Our target was an amino-acid N-acetyltransferase from Burkholderiaceae, or possibly one domain of it. The site was a patch where helix, strand and loop residues met, and facing it was a helical minibinder of 73 residues.

Here was the target's sequence: MKIRAAKDDDLVGIKSLLATCDLPTEDVTTVLIPRFLVAVDDGAATVGSVCLEHLGADALLRSLAVALHLRAAGLGTSLLLAIEREARAMNYGSLWLLTASASQFFANHGYSAVERTDVPDKVRETAQFVRLCPSTAVCMRKHFA

And here was the starting binder: NPPRRFLYEQMKLSPRTEELLDAAFDARFNLRLNRGDPEARRRYRRELRRILRELARENPEAARALRAWLAAQ

Computed backbone of the complex, before any changes:
Amino acid sequence: MKIRAAKDDDLVGIKSLLATCDLPTEDVTTVLIPRFLVAVDDGAATVGSVCLEHLGADALLRSLAVALHLRAAGLGTSLLLAIEREARAMNYGSLWLLTASASQFFANHGYSAVERTDVPDKVRETAQFVRLCPSTAVCMRKHFA
Amino acid sequence: NPPRRFLYEQMKLSPRTEELLDAAFDARFNLRLNRGDPEARRRYRRELRRILRELARENPEAARALRAWLAAQ
């Protein structure tokens, strides 16, 4: 299994993976593809993804997905660590995310819940926050030193 | 000092300067993600150079800070 930068040809595989994981696909177009990492198996199938959306000094971590038959293999952690490595190299101050069901996973990796009243306007104005994720999703942040 | 915090949080940025900074950081991100693809890297380097020249016209202080950070990488 290999983690690499996404290419335009990965668009269909990424959207299919996200749909099977009940994650938003509406705004995943070729414009966003350069912001993705993908995990591909030996058959070149897309089995994992993760994306960073730019928010000035910070980024929104989104579209972290693992094929359901591989959930126990630690691929989600590998993708998270890979995209965090890129985020640190790019000098982002914090990573933000919304999660409906994985708050414990992210908490185990150093993310903390942020009350909605404490969420900055830049995060609140994203499509993820405004319309694409459930209103019950928890907003979380990891601060880089 | 990390240049993102200085640029986005401490400087007063015009909307045009902010747009150019966003584009510059996107090009740099894509350079990192495409380390194994020489053709893609050549395109993103050219784009980054173009953006930096335009940024220098719009906000010389921002351009200097970003260039200094890039050189230290």

On the target, Leu37, Leu52 and Met90 offered hydrophobic surface, Arg35 and Glu86 offered charges, and His54 and the loops around Gly56 and Asn91 offered hydrogen bonds. The binder met them mainly with its first two helices. Every structure and binding effect described here was computed, and none was measured. Each variant was built on the best design so far, the current lead, and compared with it.

We began with R4T/R32H, and predicted binding suffered badly. In the binder's first helix, Arg4 had hydrogen-bonded to the target's His54 and the backbones of Gly56 and Met90. In its second, Arg32 had formed a salt bridge with target Glu86. The shorter replacements probably lacked the reach for those jobs, but the variant could not be placed reliably on the target, and neither mutation could be blamed alone.

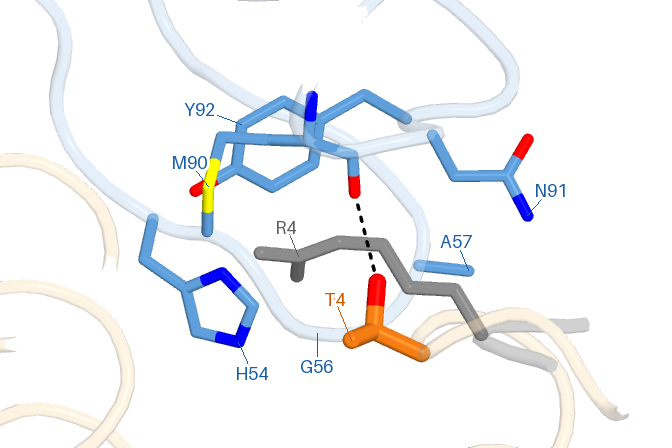
R4T is shown with the old side chain in gray, the new one in orange, and target residues including His54, Gly56 and Met90 in blue. These views use one predicted model apiece and draw its polar contacts as dashes; the text goes by what most predictions agree on, which may be fewer bonds.

N30K, in the binder's second helix, strengthened predicted binding. Lysine rested against target Pro34, as asparagine had, and binder Leu33 picked up a contact with target Arg35. Lysine's longer hydrocarbon stem may have suited the proline ring better. This variant became the current lead.

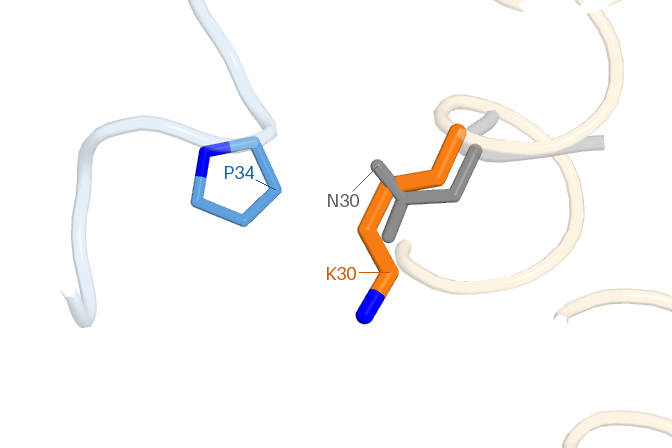
N30K is shown beside the target's Pro34.

Next came R32V, and modelled binding worsened sharply. Valine still touched target Met90, but gave up the salt bridge to Glu86 and the contact with Ala89. Elsewhere, the binder's Arg4, Tyr8 and Phe25 each lost some packing. The long, charged arginine apparently helped seat the whole interface, and it stayed.

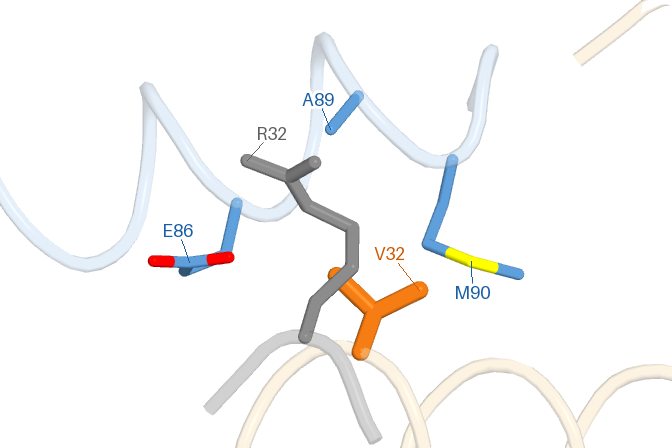
R32V is shown with the target's Glu86, Ala89 and Met90.

D26N/R35N rendered the binder far less potent in the prediction. On the second helix, binder Asp26 traded its salt bridge with target Arg35 for a neutral hydrogen bond. The binder's own Arg35, in the following loop, had paired with target Glu86, and asparagine there found no lasting partner. Packing by binder Arg4, Tyr8 and Phe25 also thinned. Lost charge pairing was a plausible cause, though this variant could not separate the mutations.

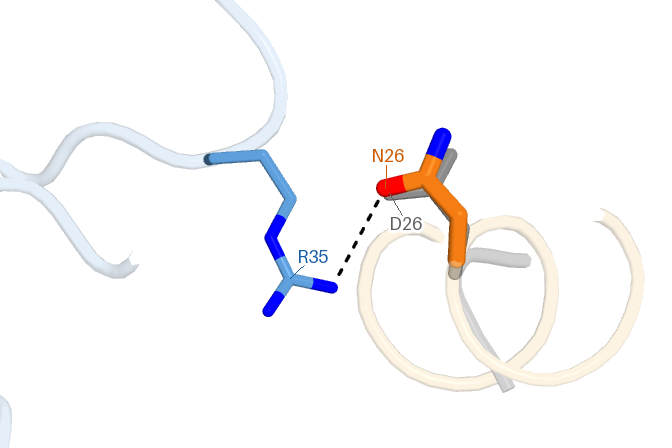
D26N is shown opposite the target's Arg35.

For P2N/E18R, the computed result was a gain over the current lead. Neither original residue had made a lasting contact. Now Asn2, in the binder's opening loop, hydrogen-bonded to the backbone of target Asn91, while Arg18, in the second helix, just grazed target Gly56. The hydrogen bond was a tempting explanation, but the mutations came together, and both were carried forward.

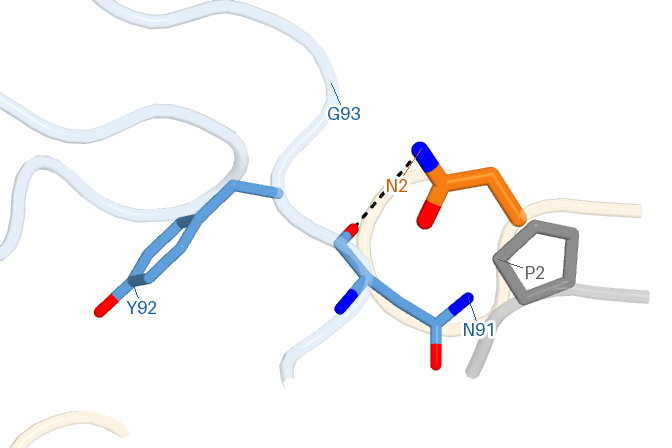
P2N is shown with the target's Asn91, Tyr92 and Gly93.

As for D26E, predicted binding was essentially unaffected. Glutamate preserved the salt bridge to target Arg35 and added some packing against it. Either length of acidic side chain seemed to serve, and the current lead kept its aspartate.

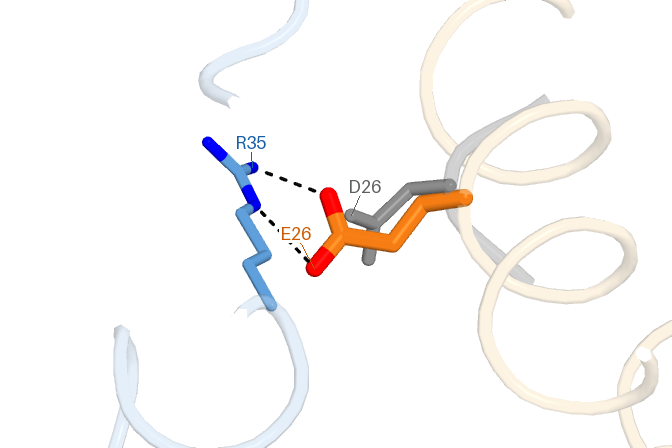
D26E is shown with the target's Arg35.

L33V, late in the binder's second helix, left modelled binding about as it was. Valine kept leucine's contacts with target Leu37 and Glu86 and touched Ala5 in place of Arg35, while binder Phe29 came away from target Leu52. A smaller aliphatic group appeared acceptable here, but it was not adopted.

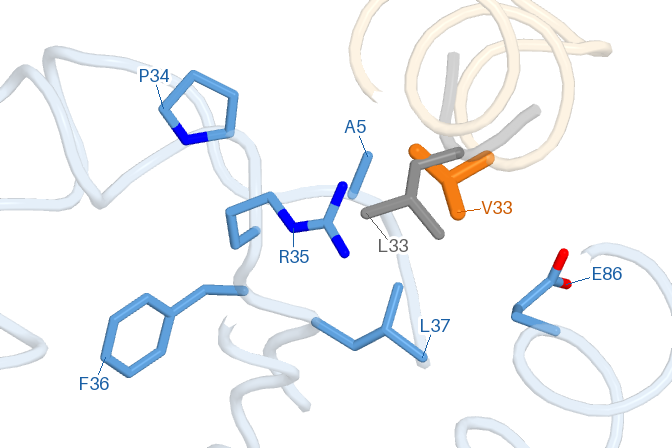
L33V is shown among target residues including Ala5, Arg35, Leu37 and Glu86.

Then it was the turn of Y8V, in the first helix, and predicted binding worsened. Binder Tyr8 had hydrogen-bonded to target His54 and lain across His54, Gly56 and Ala57. Valine reached only Gly56. A new contact between binder Arg5 and target Ala57 apparently could not make up for the missing ring and hydroxyl.

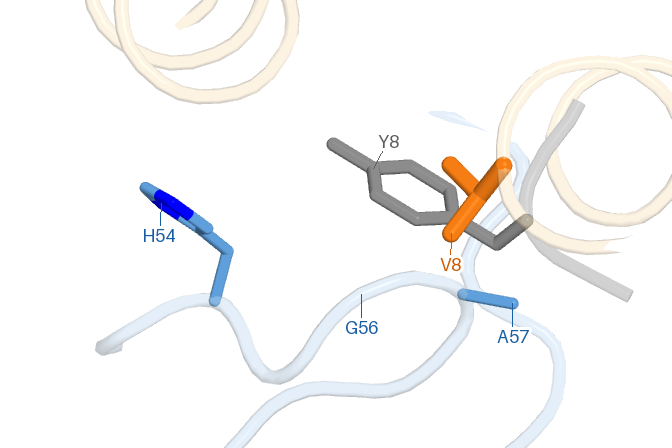
Y8V is shown with the target's His54, Gly56 and Ala57.

R28Q made the binder neither more nor less potent, as computed. This second-helix position leaned on target Met90 with either side chain, which suggested that the contact depended on the stem more than on the charge. The current lead retained arginine.

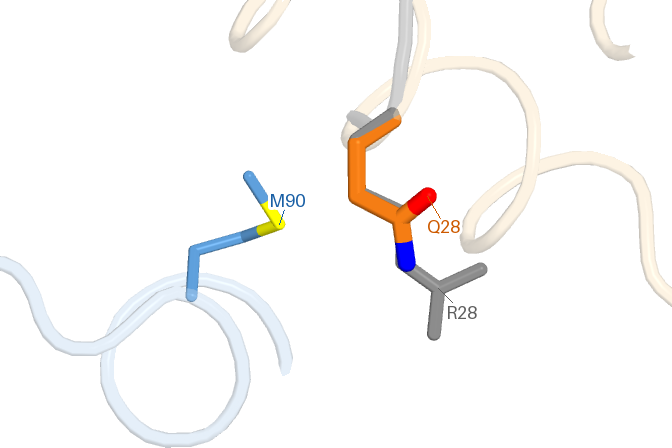
R28Q is shown beside the target's Met90.

For D37Y, in the loop after the second helix, the prediction was parity with the current lead. Aspartate had only brushed target Lys7, whereas tyrosine hydrogen-bonded to target Lys2. A bond at the rim, where water competes, may have been worth little, and the mutation was left behind.

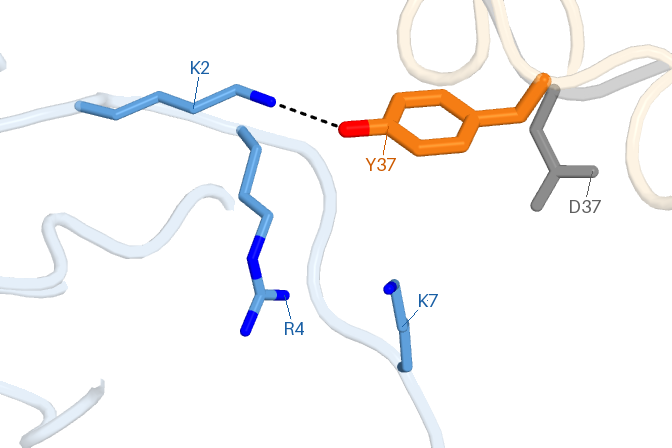
D37Y is shown with the target's Lys2, Arg4 and Lys7.

With R18L/L33F, expected binding suffered heavily. Binder Arg18 had only skimmed target Gly56, while Leu33 had nestled against target Arg35, Leu37 and Glu86. A rigid ring might have crowded that spot, and losing the arginine might also have mattered. With no trustworthy bound arrangement for the variant, the contacts could not settle it.

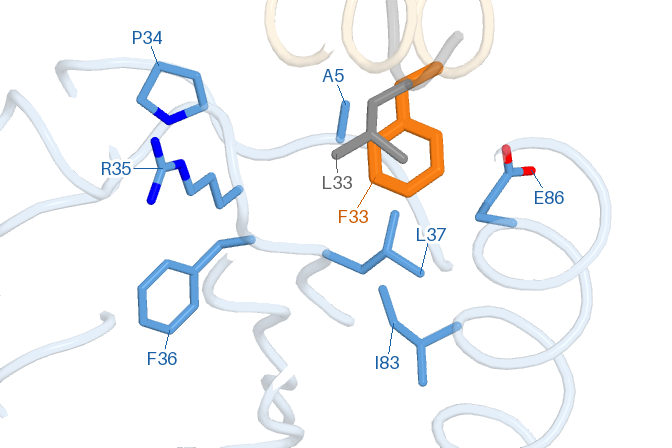
L33F is shown among target residues including Arg35, Leu37, Ile83 and Glu86.

N34Y, at the end of the binder's second helix, left predicted binding where it stood. Asparagine had scarcely reached target Ala5. Tyrosine lay against Ala5, Ala6 and Pro34 and hydrogen-bonded to the Ala6 backbone. The contacts did not explain why this larger footprint earned nothing, and it was not kept.

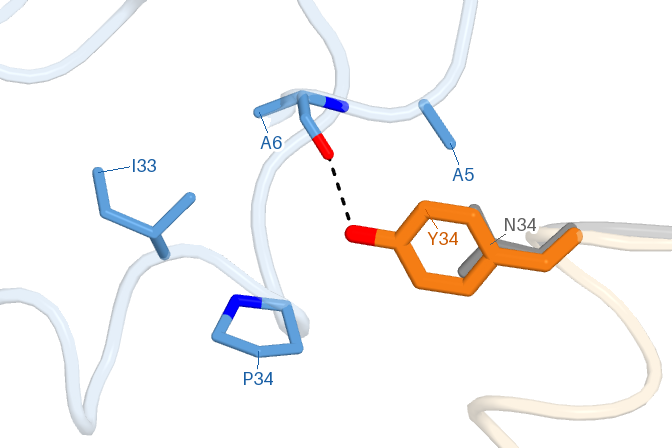
N34Y is shown with the target's Ala5, Ala6, Ile33 and Pro34.

We came next to E19R/D26E, and computed binding held. Binder position 19, in the second helix, had no stable target contact with either charge. Glu26 again paired with target Arg35, although binder Leu33 lost its contact with that residue. The result echoed D26E alone, and the current lead was unchanged.

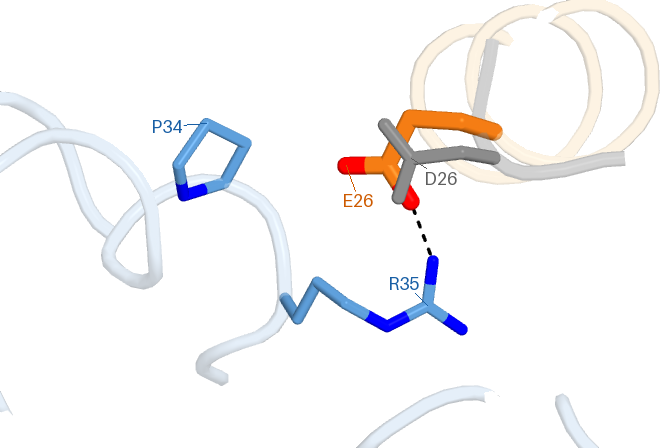
D26E is shown with the target's Pro34 and Arg35.

R28W/L33R rendered the binder less potent in the model. Trp28 still lay on target Met90, but Arg33 left target Leu37 and Glu86 for Ala5 and the backbone of Pro34. Binder Phe29 and Trp69 lost hydrophobic contacts, binder Arg35 lost its salt bridge, and binder Glu9 came close to the like-charged target Asp58. New hydrogen bonds from binder Asn2 and Arg18 apparently did not compensate. Placing a charge near Leu37 may have been costly, though the bulky tryptophan could have contributed.

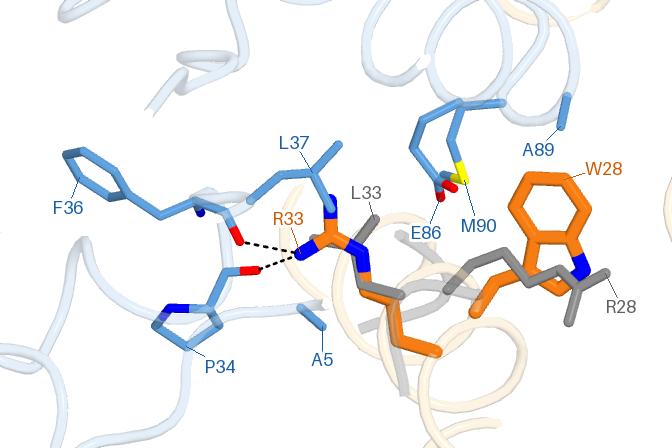
R28W/L33R is shown with target residues including Ala5, Pro34, Leu37 and Met90.

For R35H, predicted binding came out level with the current lead. This binder loop residue lost its salt bridge to target Glu86 and made no stable contact in exchange, so that bridge seemed dispensable. In hindsight, the loss with D26N/R35N pointed more toward position 26, although asparagine and histidine need not behave alike. Arginine stayed in the design.

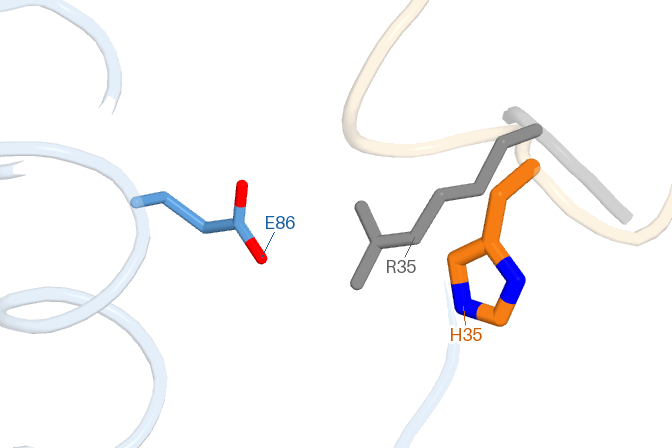
R35H is shown with the target's Glu86.

In the case of D37F/Y44V, modelled binding suffered greatly. The binder's loop residue Asp37 and third-helix Tyr44 had made only glancing contact with target Lys7 and Pro34, respectively, and neither replacement engaged the target. Such small contact changes did not account for the loss. Perhaps valine, a poor helix former, unsettled the binder's own fold.

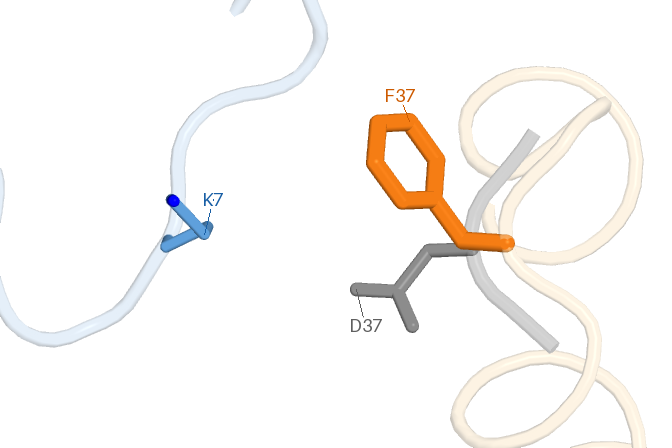
D37F is shown with the target's Lys7.

P3V, at the start of the binder's first helix, strengthened predicted binding. Proline had rested on target Asn91, while valine made no persistent target contact, so the interface offered no direct explanation. Removing proline's backbone constraint may have let the neighbouring Asn2 and Arg4 settle more comfortably. This variant became the current lead.

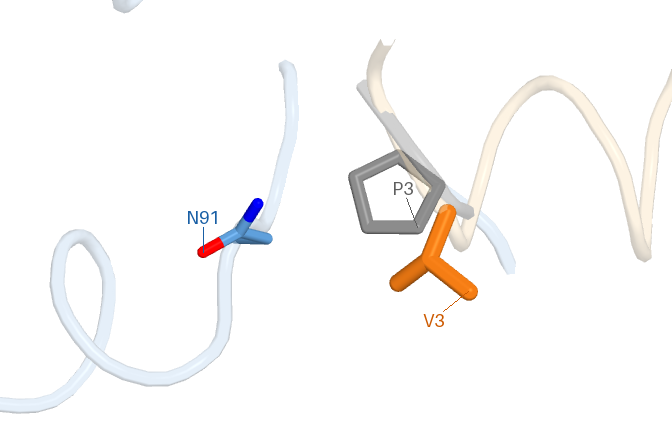
P3V is shown with the target's Asn91.

D26E/R28P left the binder much less potent by computation. Glu26 kept the salt bridge to target Arg35, and Pro28 still touched target Met90. However, binder Phe25 shifted from Met90 to His54, and binder Arg4 lost its packing against target Asn91. Since D26E had been tolerated earlier, the likely culprit was proline, which cannot donate the backbone hydrogen bond that the middle of a helix needs.

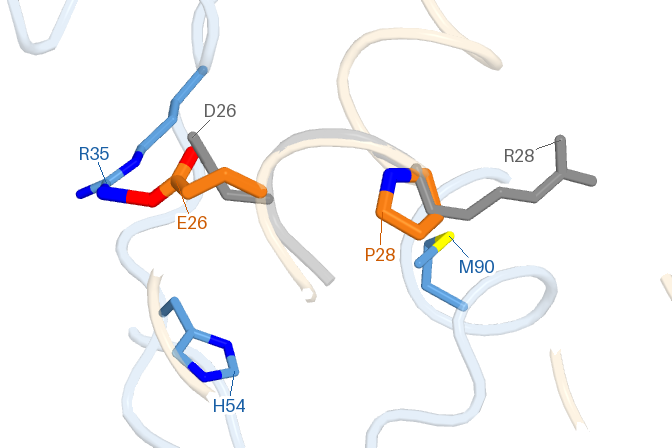
D26E/R28P is shown with the target's Arg35, His54 and Met90.

For Y8L, the predicted result was a large loss relative to the current lead. Leucine touched only target Ala57, giving up the hydrogen bond to His54, and binder Leu7 moved onto the surface tyrosine had covered. Binder Asn2 and Arg4 also lost their hydrogen bonds to the target's backbone. Taken with Y8V, this suggested that an aliphatic side chain could not stand in for tyrosine.

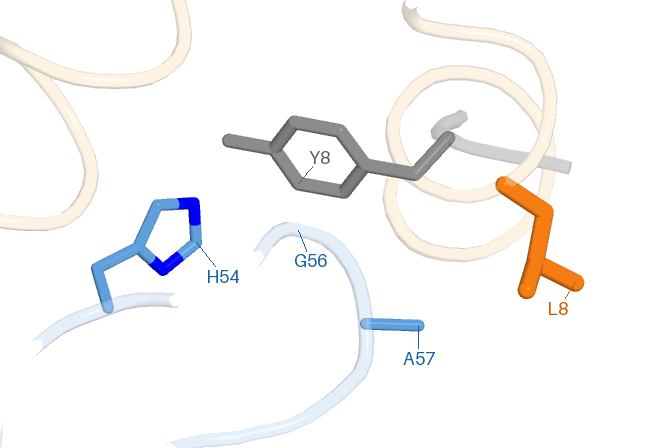
Y8L is shown with the target's His54, Gly56 and Ala57.

The best design overall therefore carried P2N/P3V/E18R/N30K. It was predicted to bind far better than the starting design, and its interface was modelled with confidence.

Here was its sequence: NNVRRFLYEQMKLSPRTRELLDAAFDARFKLRLNRGDPEARRRYRRELRRILRELARENPEAARALRAWLAAQ

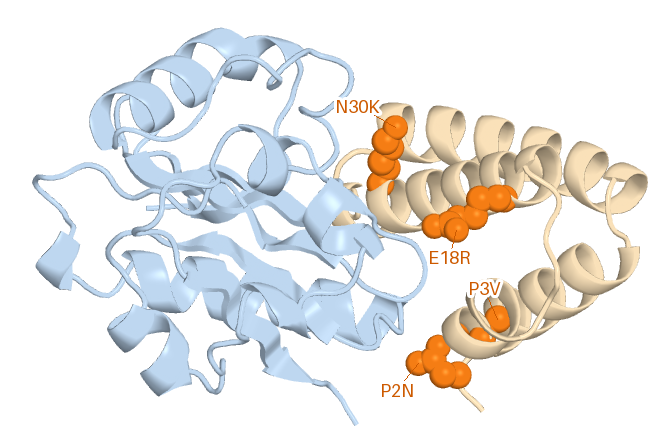
The final complex is shown with the target in pale blue, the binder in pale orange, and the side chains that differ from the start as orange spheres.

So what did this target want from a binder? On the first helix, the predictions favored Tyr8, with its ring and hydroxyl against target His54. Beside it, binder Arg4 reached His54 and the backbones of Gly56 and Met90, although it was never mutated alone. On the second helix, they favored a long positive side chain at 32 for target Glu86, an acid of either length at 26 for target Arg35, a modest aliphatic residue at 33 for target Leu37, and lysine over asparagine at 30 for target Pro34. Binder Asp22 also bonded to target His54, and Phe25 and Phe29 covered target Met90, but these positions went untested.

At the edges, the predictions favored Asn2 together with Arg18, and valine over proline at 3, while extra contacts from tyrosine at 34 or 37 brought no gain. They argued against an aliphatic residue at 8 and valine at 32. With less certainty, because the mutations came in pairs, they also argued against neutralizing 26, putting proline at 28, placing a ring or a positive charge at 33, and shrinking Tyr44. The designs with the best predicted binding kept the central contacts intact and made small adjustments around them.